# Designing a minibinder for a BppU N-terminal domain-containing protein

Target sequence: MASISNLFVDQGSDFNITVSLTDATDSALNLASTTFLGQVRKSHGSNTVKATFNTSNDGVGGNLTLNLTDTQTAALESGRYVYDVIQTASDGIKTRLIEGQLIVTPSVSRS

Starting binder: DYYYAISLSDNVIPIVEYPNGTYPVIVAGEKAGLPPNTIKIFIAKSREEAERIVEEYLKKYPGVKRAPFRKRHQ

The predicted pose of the binder on its target:
């Protein structure tokens, strides 16, 4: 099993988390020239992407932001999903940086 | 109660060997001294280095639990 971090999303709310990447001495890793792809699906074998994270990073600061807009979270039915985030390094090597369950809690207020 | 496990019933797995030969240690939650909505990943270059990070966190933050080491077959 890969590393797992479970995410909790309130349906209809903006979702943001920061992933801070450092070396073992707590020095930030430079994320410039790397890319990230994060997808949410009902199951690992599903062919349907339920949402794709909006990603950005601050380069030398070592911080990756994972975002789902309020529109994206409103479109997710409440329940349990799976996700991962794949990092592609400048040399093309892909690494599953983080994975886990994404749990969408139901809304009462809707637009 | 800041467990970041493989599943809801599992312990946090802080050490996984990546295909590039590194060993991430994942830490999250206020009991680990982190802001809300923040996950920290230490990219260690050896299993021993990753274990030292885990040991330091367990000493400093008693609410954090250690997951067993798992190595991916390549």
């Amino acid at each position: 099993m890969a590393s797992i971090s479970n995410l909790f999303v309130d349906q209809g709310s903006d979702f943001n988390i920061t992933v801070s990447l450092t070396d073992a001495t707590d020095s930030a890793l430079n994320l410039a020239s790397t890319t990230f792809l994060g997808q949410v699906r009902k199951s690992h074998g599903s062919n349907t992407v339920k949402a794709t994270f909006n990603t950005s990073n601050d380069g030398v600061g070592g911080n990756l932001t994972l975002n789902l807009t309020d529109t994206q979270t409103a479109a997710l039915e409440s329940g349990r999903y799976v996700y991962d985030v794949i990092q592609t390094a400048s040399d093309g090597i892909k690494t599953r940086l983080i994975e886990g369950q994404l749990i969408v809690t139901p809304s009462v207020s809707r637009s | 109660d800041y467990y970041y496990a493989i599943s809801l019933s599992d312990n946090v797995i802080p050490i996984v060997e990546y295909p590039n030969g590194t060993y991430p240690v994942i830490v999250a939650g206020e009991k680990a001294g982190l802001p809300p909505n923040t996950i920290k990943i230490f990219i260690a270059k050896s299993r021993e280095e990753a274990e030292r990070i885990v040991e330091e966190y367990l000493k400093k933050y008693p609410g954090v639990k250690r997951a067993p080491f798992r190595k991916r077959h390549q």

Every structure and outcome here is a computed prediction, not an assay result.

## 1. Y18F, I39H, E49F

Problem: Binder Y18 touches target T95 and hydrogen-bonds to L97's backbone. I39 pairs backbones with target T18 and S20 and touches I98, while E49 meets target A24. Are Y18F, I39H and E49F an upgrade?

Solution: No, a large predicted downgrade. No reliable pose emerges, so the cause is unclear, though losing Y18's hydroxyl may contribute.

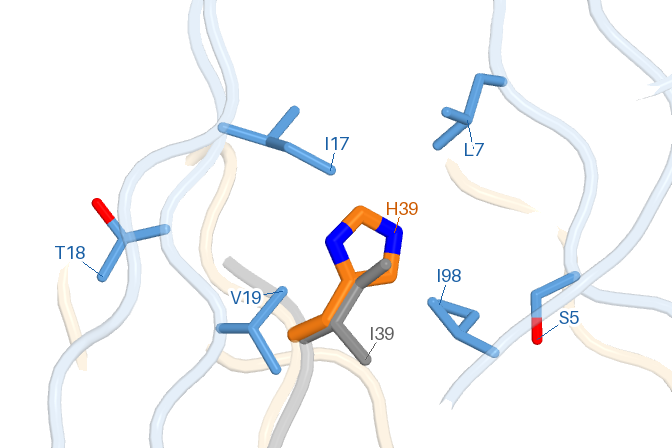
I39H near target V19 and I98, with the old side chain gray, the new one orange and target residues blue. Only one of the repeated predictions is pictured each time, with dashes for its possible hydrogen bonds; the text counts only contacts that most of the models share.

## 2. I6E, I39Y, A44T

Problem: Binder I6 rests on target I4, I39 on I98, and A44 grazes A24. Does a candidate with I6E, I39Y and A44T at least equal the baseline, still the starting binder?

Solution: Yes, it roughly matches it in prediction, but is not kept. Y39 retains the backbone pairing, hydrogen-bonds to target S5 and reaches L7, I17 and V19. T44 settles on target A24 while E6 makes little contact, so gains and losses may cancel.

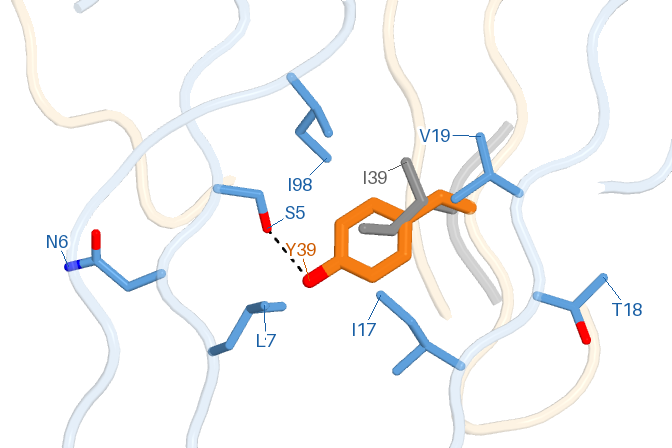
I39Y near target S5, L7, I17 and V19.

## 3. I13V, K40F, I43L

Problem: Binder I13 brushes target S3, K40 salt-bridges D26, and I43 pairs with T22 and touches L29. Would I13V, K40F and I43L strengthen the grip?

Solution: No, the predicted grip weakens. L43 keeps its contacts, V13 loses touch, and F40 lies on target S20. The missing salt bridge may matter, although the shifted pose also unpairs binder N37 from target T18.

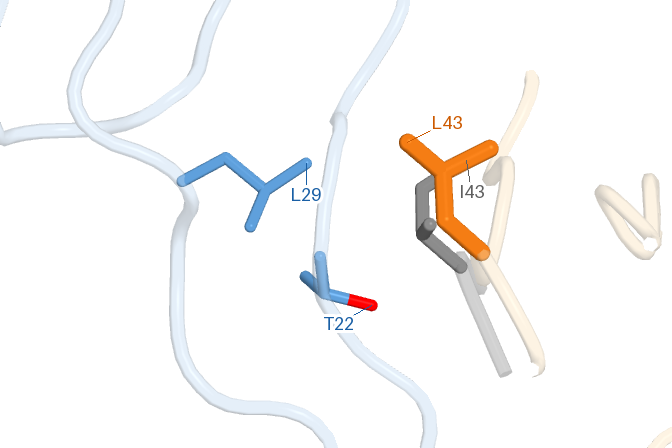
I43L beside target T22 and L29.

## 4. Y4H, T38D, I39A

Problem: Binder Y4 and T38 skim target I4 and T18, respectively, and I39 touches I98. What is the binding consequence of Y4H, T38D and I39A?

Solution: Essentially unaltered predicted binding, so the baseline stays. The pose moves, H4 loses contact and D38 stays marginal. A39 touches target V19 and still pairs with T18 and S20. Since both alanine and tyrosine are accommodated, the backbone probably matters more here than side-chain size.

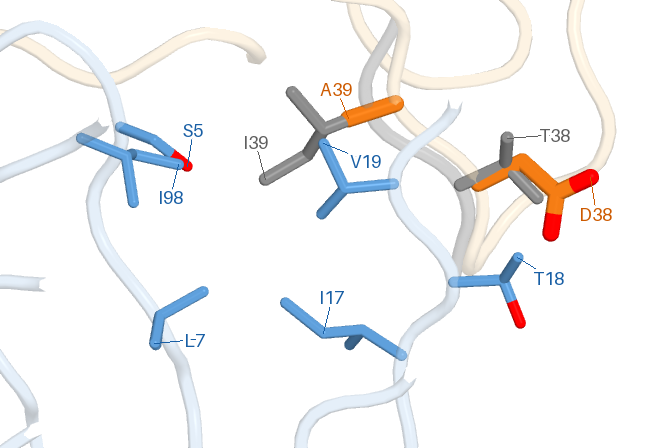
I39A and T38D near target I17, T18 and V19.

## 5. Y18F, I41L, A44K

Problem: Binder Y18 hydrogen-bonds to target L97, I41 pairs with S20 and T22 while touching V19 and L97, and A44 grazes A24. What happens with Y18F, I41L and A44K?

Solution: Predicted binding gets much weaker, with no dependable pose. Y18F is shared with candidate 1, casting suspicion on the lost hydroxyl without isolating it.

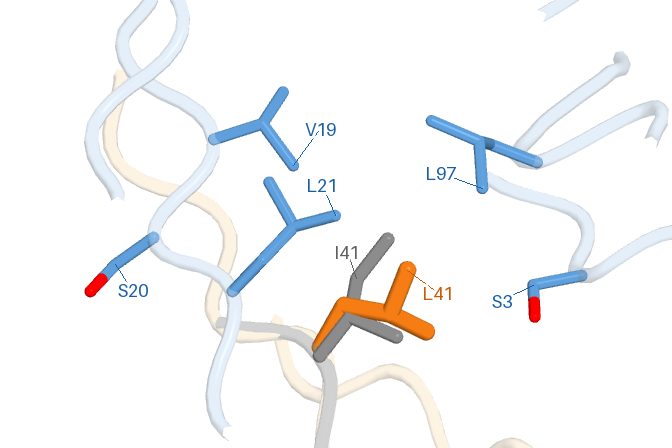
I41L near target V19, L21 and L97.

## 6. Y4L, I6E, T38N

Problem: Binder Y4 brushes target I4, I6 packs against it, and T38 skims target T18. Do Y4L, I6E and T38N improve on the baseline?

Solution: No, predicted binding declines. L4 has no stable contact, while E6 and N38 hydrogen-bond to target N6 and T18. The pose shifts, separating binder I26 from target S3 and unpairing binder N37, losses that may outweigh the new bonds.

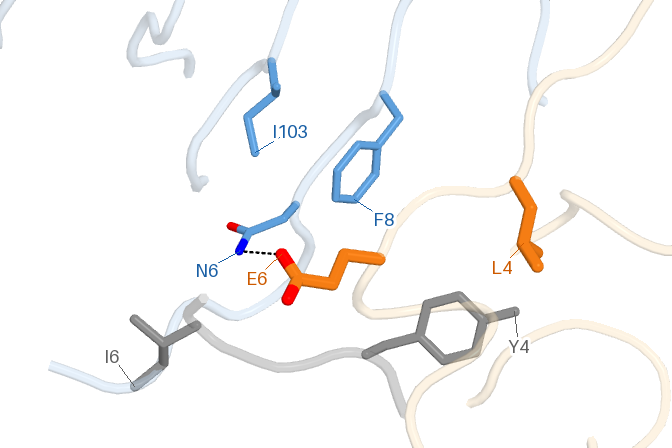
I6E and Y4L near target N6 and F8, with the old binder overlaid on the new pose.

## 7. S7G, P14Q, Y23F

Problem: Binder S7 lightly touches target N6, while P14 and Y23 have no lasting target contact. Are S7G, P14Q and Y23F an upgrade?

Solution: Yes, a large predicted upgrade, and this becomes the baseline. The new residues contribute little contact themselves. In the shifted pose, however, binder I43 pairs with target A24, Y18 hydrogen-bonds to R96's backbone, and R72 packs against E99. Glycine's flexibility or removing proline from a strand may let the binder settle better.

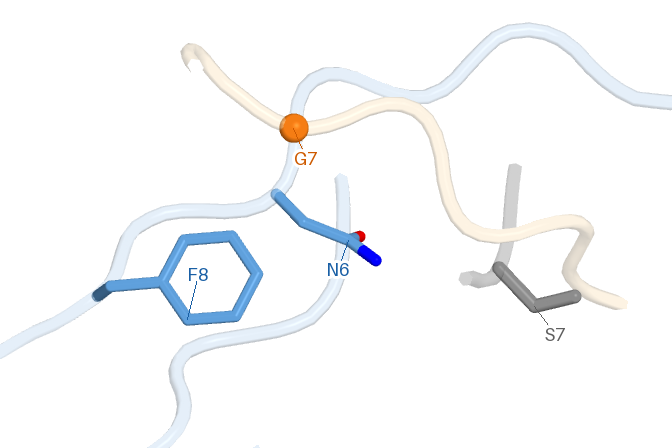
S7G near target N6 and F8, with the old binder overlaid on the new pose.

## 8. Y4N, V16L, R70E

Problem: Binder Y4 grazes target I4 and N6, V16 now has no steady partner, and R70 touches target A2. Do Y4N, V16L and R70E at least equal the new baseline?

Solution: Yes, they match it in prediction, without displacing it. N4 brushes target F8, L16 and E70 make no lasting contact, and binder A28 gains target I4. These positions seem peripheral in this pose.

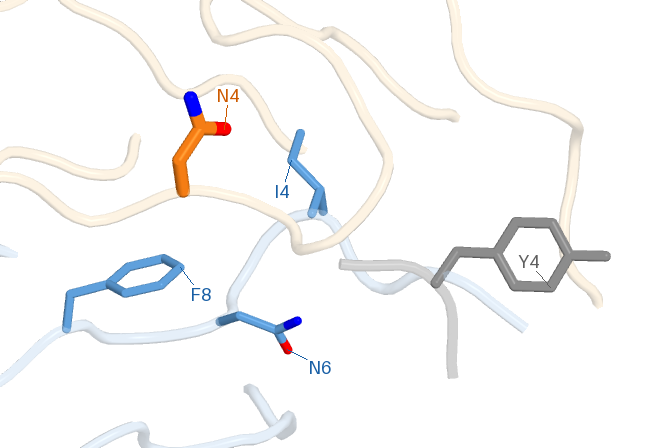
Y4N near target I4, N6 and F8, with the old binder overlaid on the new pose.

## 9. Y3N, I53N, R70Y

Problem: Binder Y3 hydrogen-bonds to target H44 and touches V82, I53 meets A24, and R70 meets A2. Would Y3N, I53N and R70Y strengthen the grip?

Solution: No, predicted binding stays roughly level, and the baseline stands. N3 disengages, N53 hydrogen-bonds to target A24's backbone, and Y70 covers target M1 through S3. Binder Y18 trades its backbone partners for target E99, so the exchanges may balance.

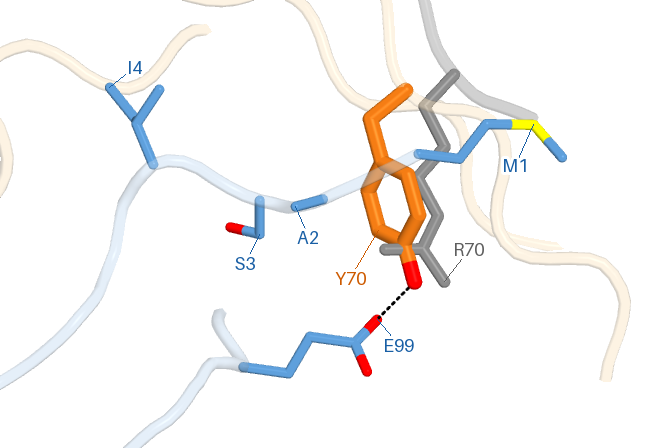
R70Y beside target M1, A2 and S3.

## 10. A5P, E55D, A67L

Problem: Binder A5 skims target N6, while E55 and A67 lack stable target contacts. What is the binding consequence of A5P, E55D and A67L?

Solution: Enhanced predicted binding, and all three carry forward. Only P5 touches the target steadily, at N6. As the pose shifts, binder I6 gains backbone hydrogen bonds to target I4 and S5, and L8 reaches target I17. Proline may stiffen this loop helpfully, though its effect is not isolated.

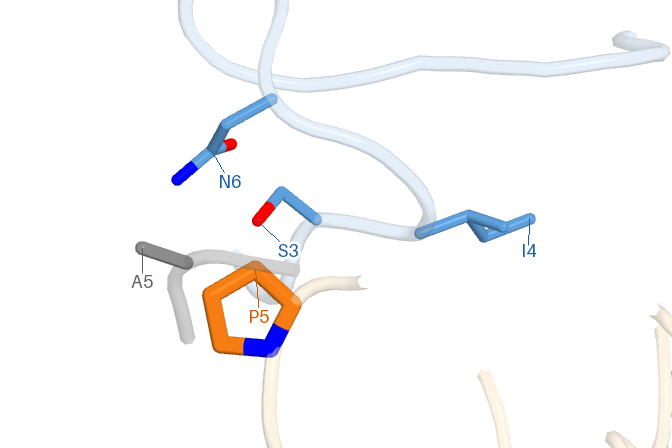
A5P near target S3, I4 and N6.

## 11. N37T, I43L, R72N

Problem: Binder N37 touches target I17 and pairs with T18, while I43 pairs with T22 and A24. R72 salt-bridges target E99, touches I4 and hydrogen-bonds to R96's backbone despite their like charges. What happens with N37T, I43L and R72N?

Solution: Predicted binding gets far weaker. T37 loses target I17, L43 loses A24, and N72 disengages entirely. The pose shifts and binder I6 loses its backbone bonds, so several anchors seem to loosen together.

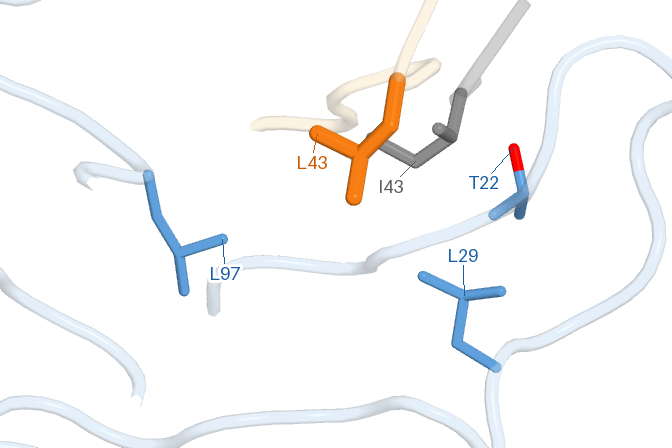
I43L near target T22, L29 and L97.

## 12. I53A, R70I, R72F

Problem: Binder I53 touches target A24, R70 now hydrogen-bonds to the A2 and S3 backbone, and R72 links R96 and E99. Do I53A, R70I and R72F improve binding?

Solution: No, predicted binding declines. A53 hardly reaches target A24, I70 loses contact, and F72 lies against target A2 through I4. Nonpolar side chains cannot reproduce the arginines' polar bonds, a plausible cost.

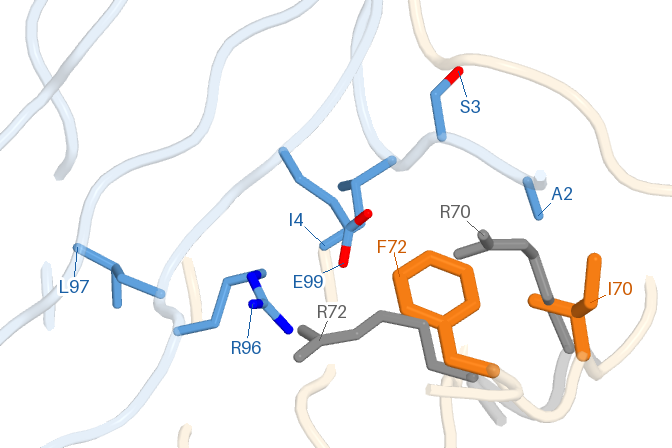
R72F and R70I near target A2, I4, R96 and E99.

## 13. K40R, I41Y, I43V

Problem: Binder K40 salt-bridges target D26, I41 packs against V19, L21 and L97, and I43 touches L29. Are K40R, I41Y and I43V an upgrade?

Solution: No, a predicted downgrade. Backbone pairing survives at 41 and 43, but R40 loses the salt bridge, Y41 loses target V19, and the shorter V43 misses L29. Even similar side chains may lack the right geometry.

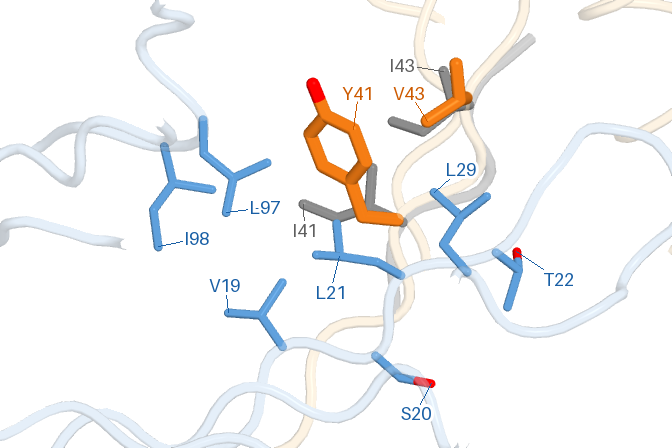
I41Y and I43V near target V19, L21, L29 and L97.

## 14. I6L, L8M, R70G

Problem: Binder I6 makes backbone bonds to target I4 through N6, L8 touches I17, and R70 holds A2 and S3. Do I6L, L8M and R70G at least equal the baseline?

Solution: No, they fall short in prediction. The pose shifts, L6 trades its bonds for packing against target F8, and M8 and G70 disengage. The hold on the target's N-terminal stretch probably suffers.

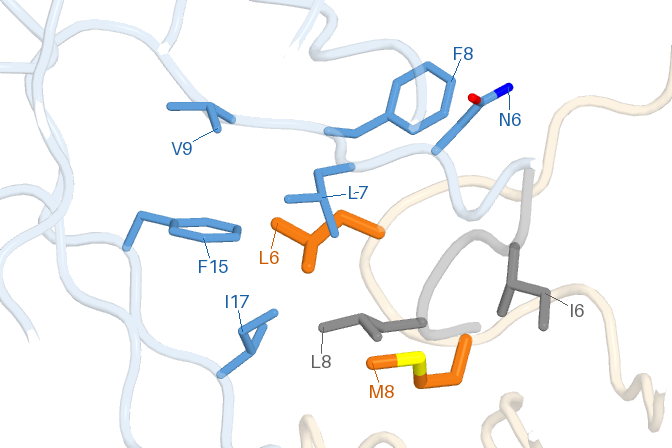
I6L and L8M near target N6, F8 and I17, with the old binder overlaid on the new pose.

## 15. N37Q, T38R, I41Y

Problem: Binder N37 touches target I17, T38 touches T18, and I41 meets V19, L21 and L97. Would N37Q, T38R and I41Y strengthen the grip?

Solution: No, predicted binding stays about level, and the baseline remains. Q37 preserves its contacts, R38 hydrogen-bonds to target S20, and Y41 packs against target V19, L21 and I98. Tyrosine can apparently fit here, which shifts suspicion in candidate 13 toward K40R and I43V.

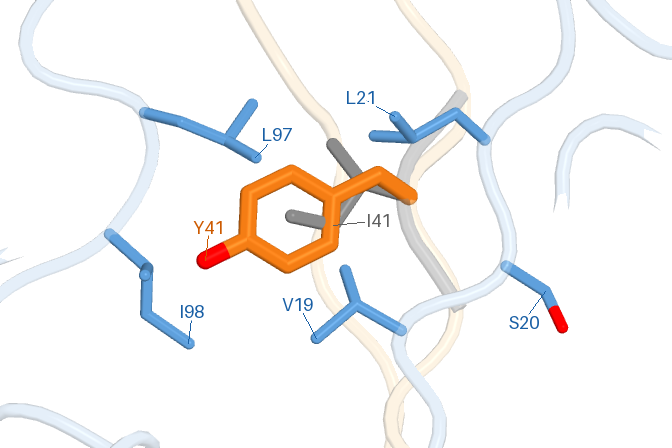
I41Y beside target V19, L21 and I98.

## 16. L8Y, F42Y, R72N

Problem: Binder L8 touches target I17, F42 rests on D26, and R72 salt-bridges E99. What is the binding consequence of L8Y, F42Y and R72N?

Solution: Reduced predicted binding. Y8 loses contact, Y42 stays on target D26, and N72 holds target R96 but not E99. The missing salt bridge and the loosening of binder P5 and I6 in a shifted pose may both contribute.

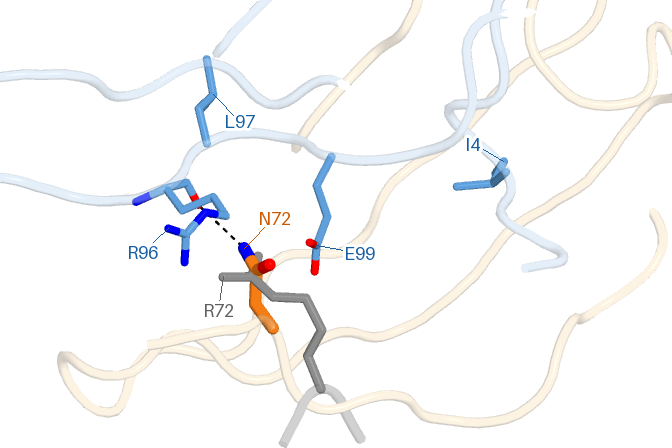
R72N near target R96 and E99.

## 17. T38Y, E49T, R72Y

Problem: Binder T38 touches target T18, E49 touches A24, and R72 links R96 and E99. What happens with T38Y, E49T and R72Y?

Solution: Predicted binding gets weaker. Y38 stays on target T18, T49 only brushes A24, and binder Y18 loses its hydrogen bond to target L97. Y72 hydrogen-bonds to target E99, but a neutral hydroxyl may poorly replace a salt bridge.

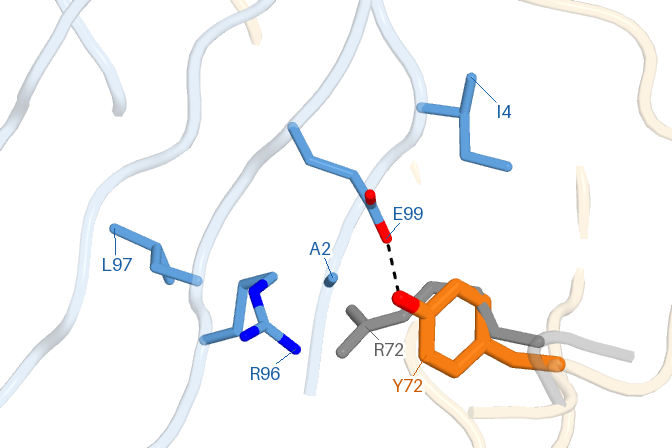
R72Y near target I4, R96 and E99.

## What the predictions favor

The best design is candidate 10, carrying A5P, S7G, P14Q, Y23F, E55D and A67L. It has a confidently modelled interface and far better predicted binding than the start.

Final binder: DYYYPIGLSDNVIQIVEYPNGTFPVIVAGEKAGLPPNTIKIFIAKSREEAERIVDEYLKKYPGVKRLPFRKRHQ

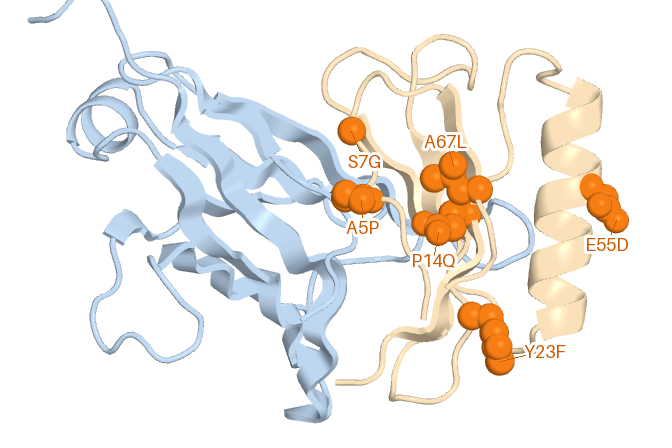
The final complex, with the target pale blue, the binder pale orange and side chains changed from the start as orange spheres.

The predictions favor a binder strand, residues 37 to 43, pairing its backbone with target T18 through A24. Position 39 accommodates small or large side chains, 41 suits isoleucine or sometimes tyrosine against target V19 and L21, and 43 favors isoleucine against target L29.

Around that strand, they favor binder K40 opposite target D26, R72 opposite E99, and Y18 with its hydroxyl near L97. The binder loop containing P5, I6, G7 and L8 holds target I4 through N6 and I17, helped by binder R70 at target A2 and S3.

They argue against removing either salt bridge, Y18F, or shifting that loop off its backbone partners. Because replacements always come in groups, each single-residue preference remains an inference.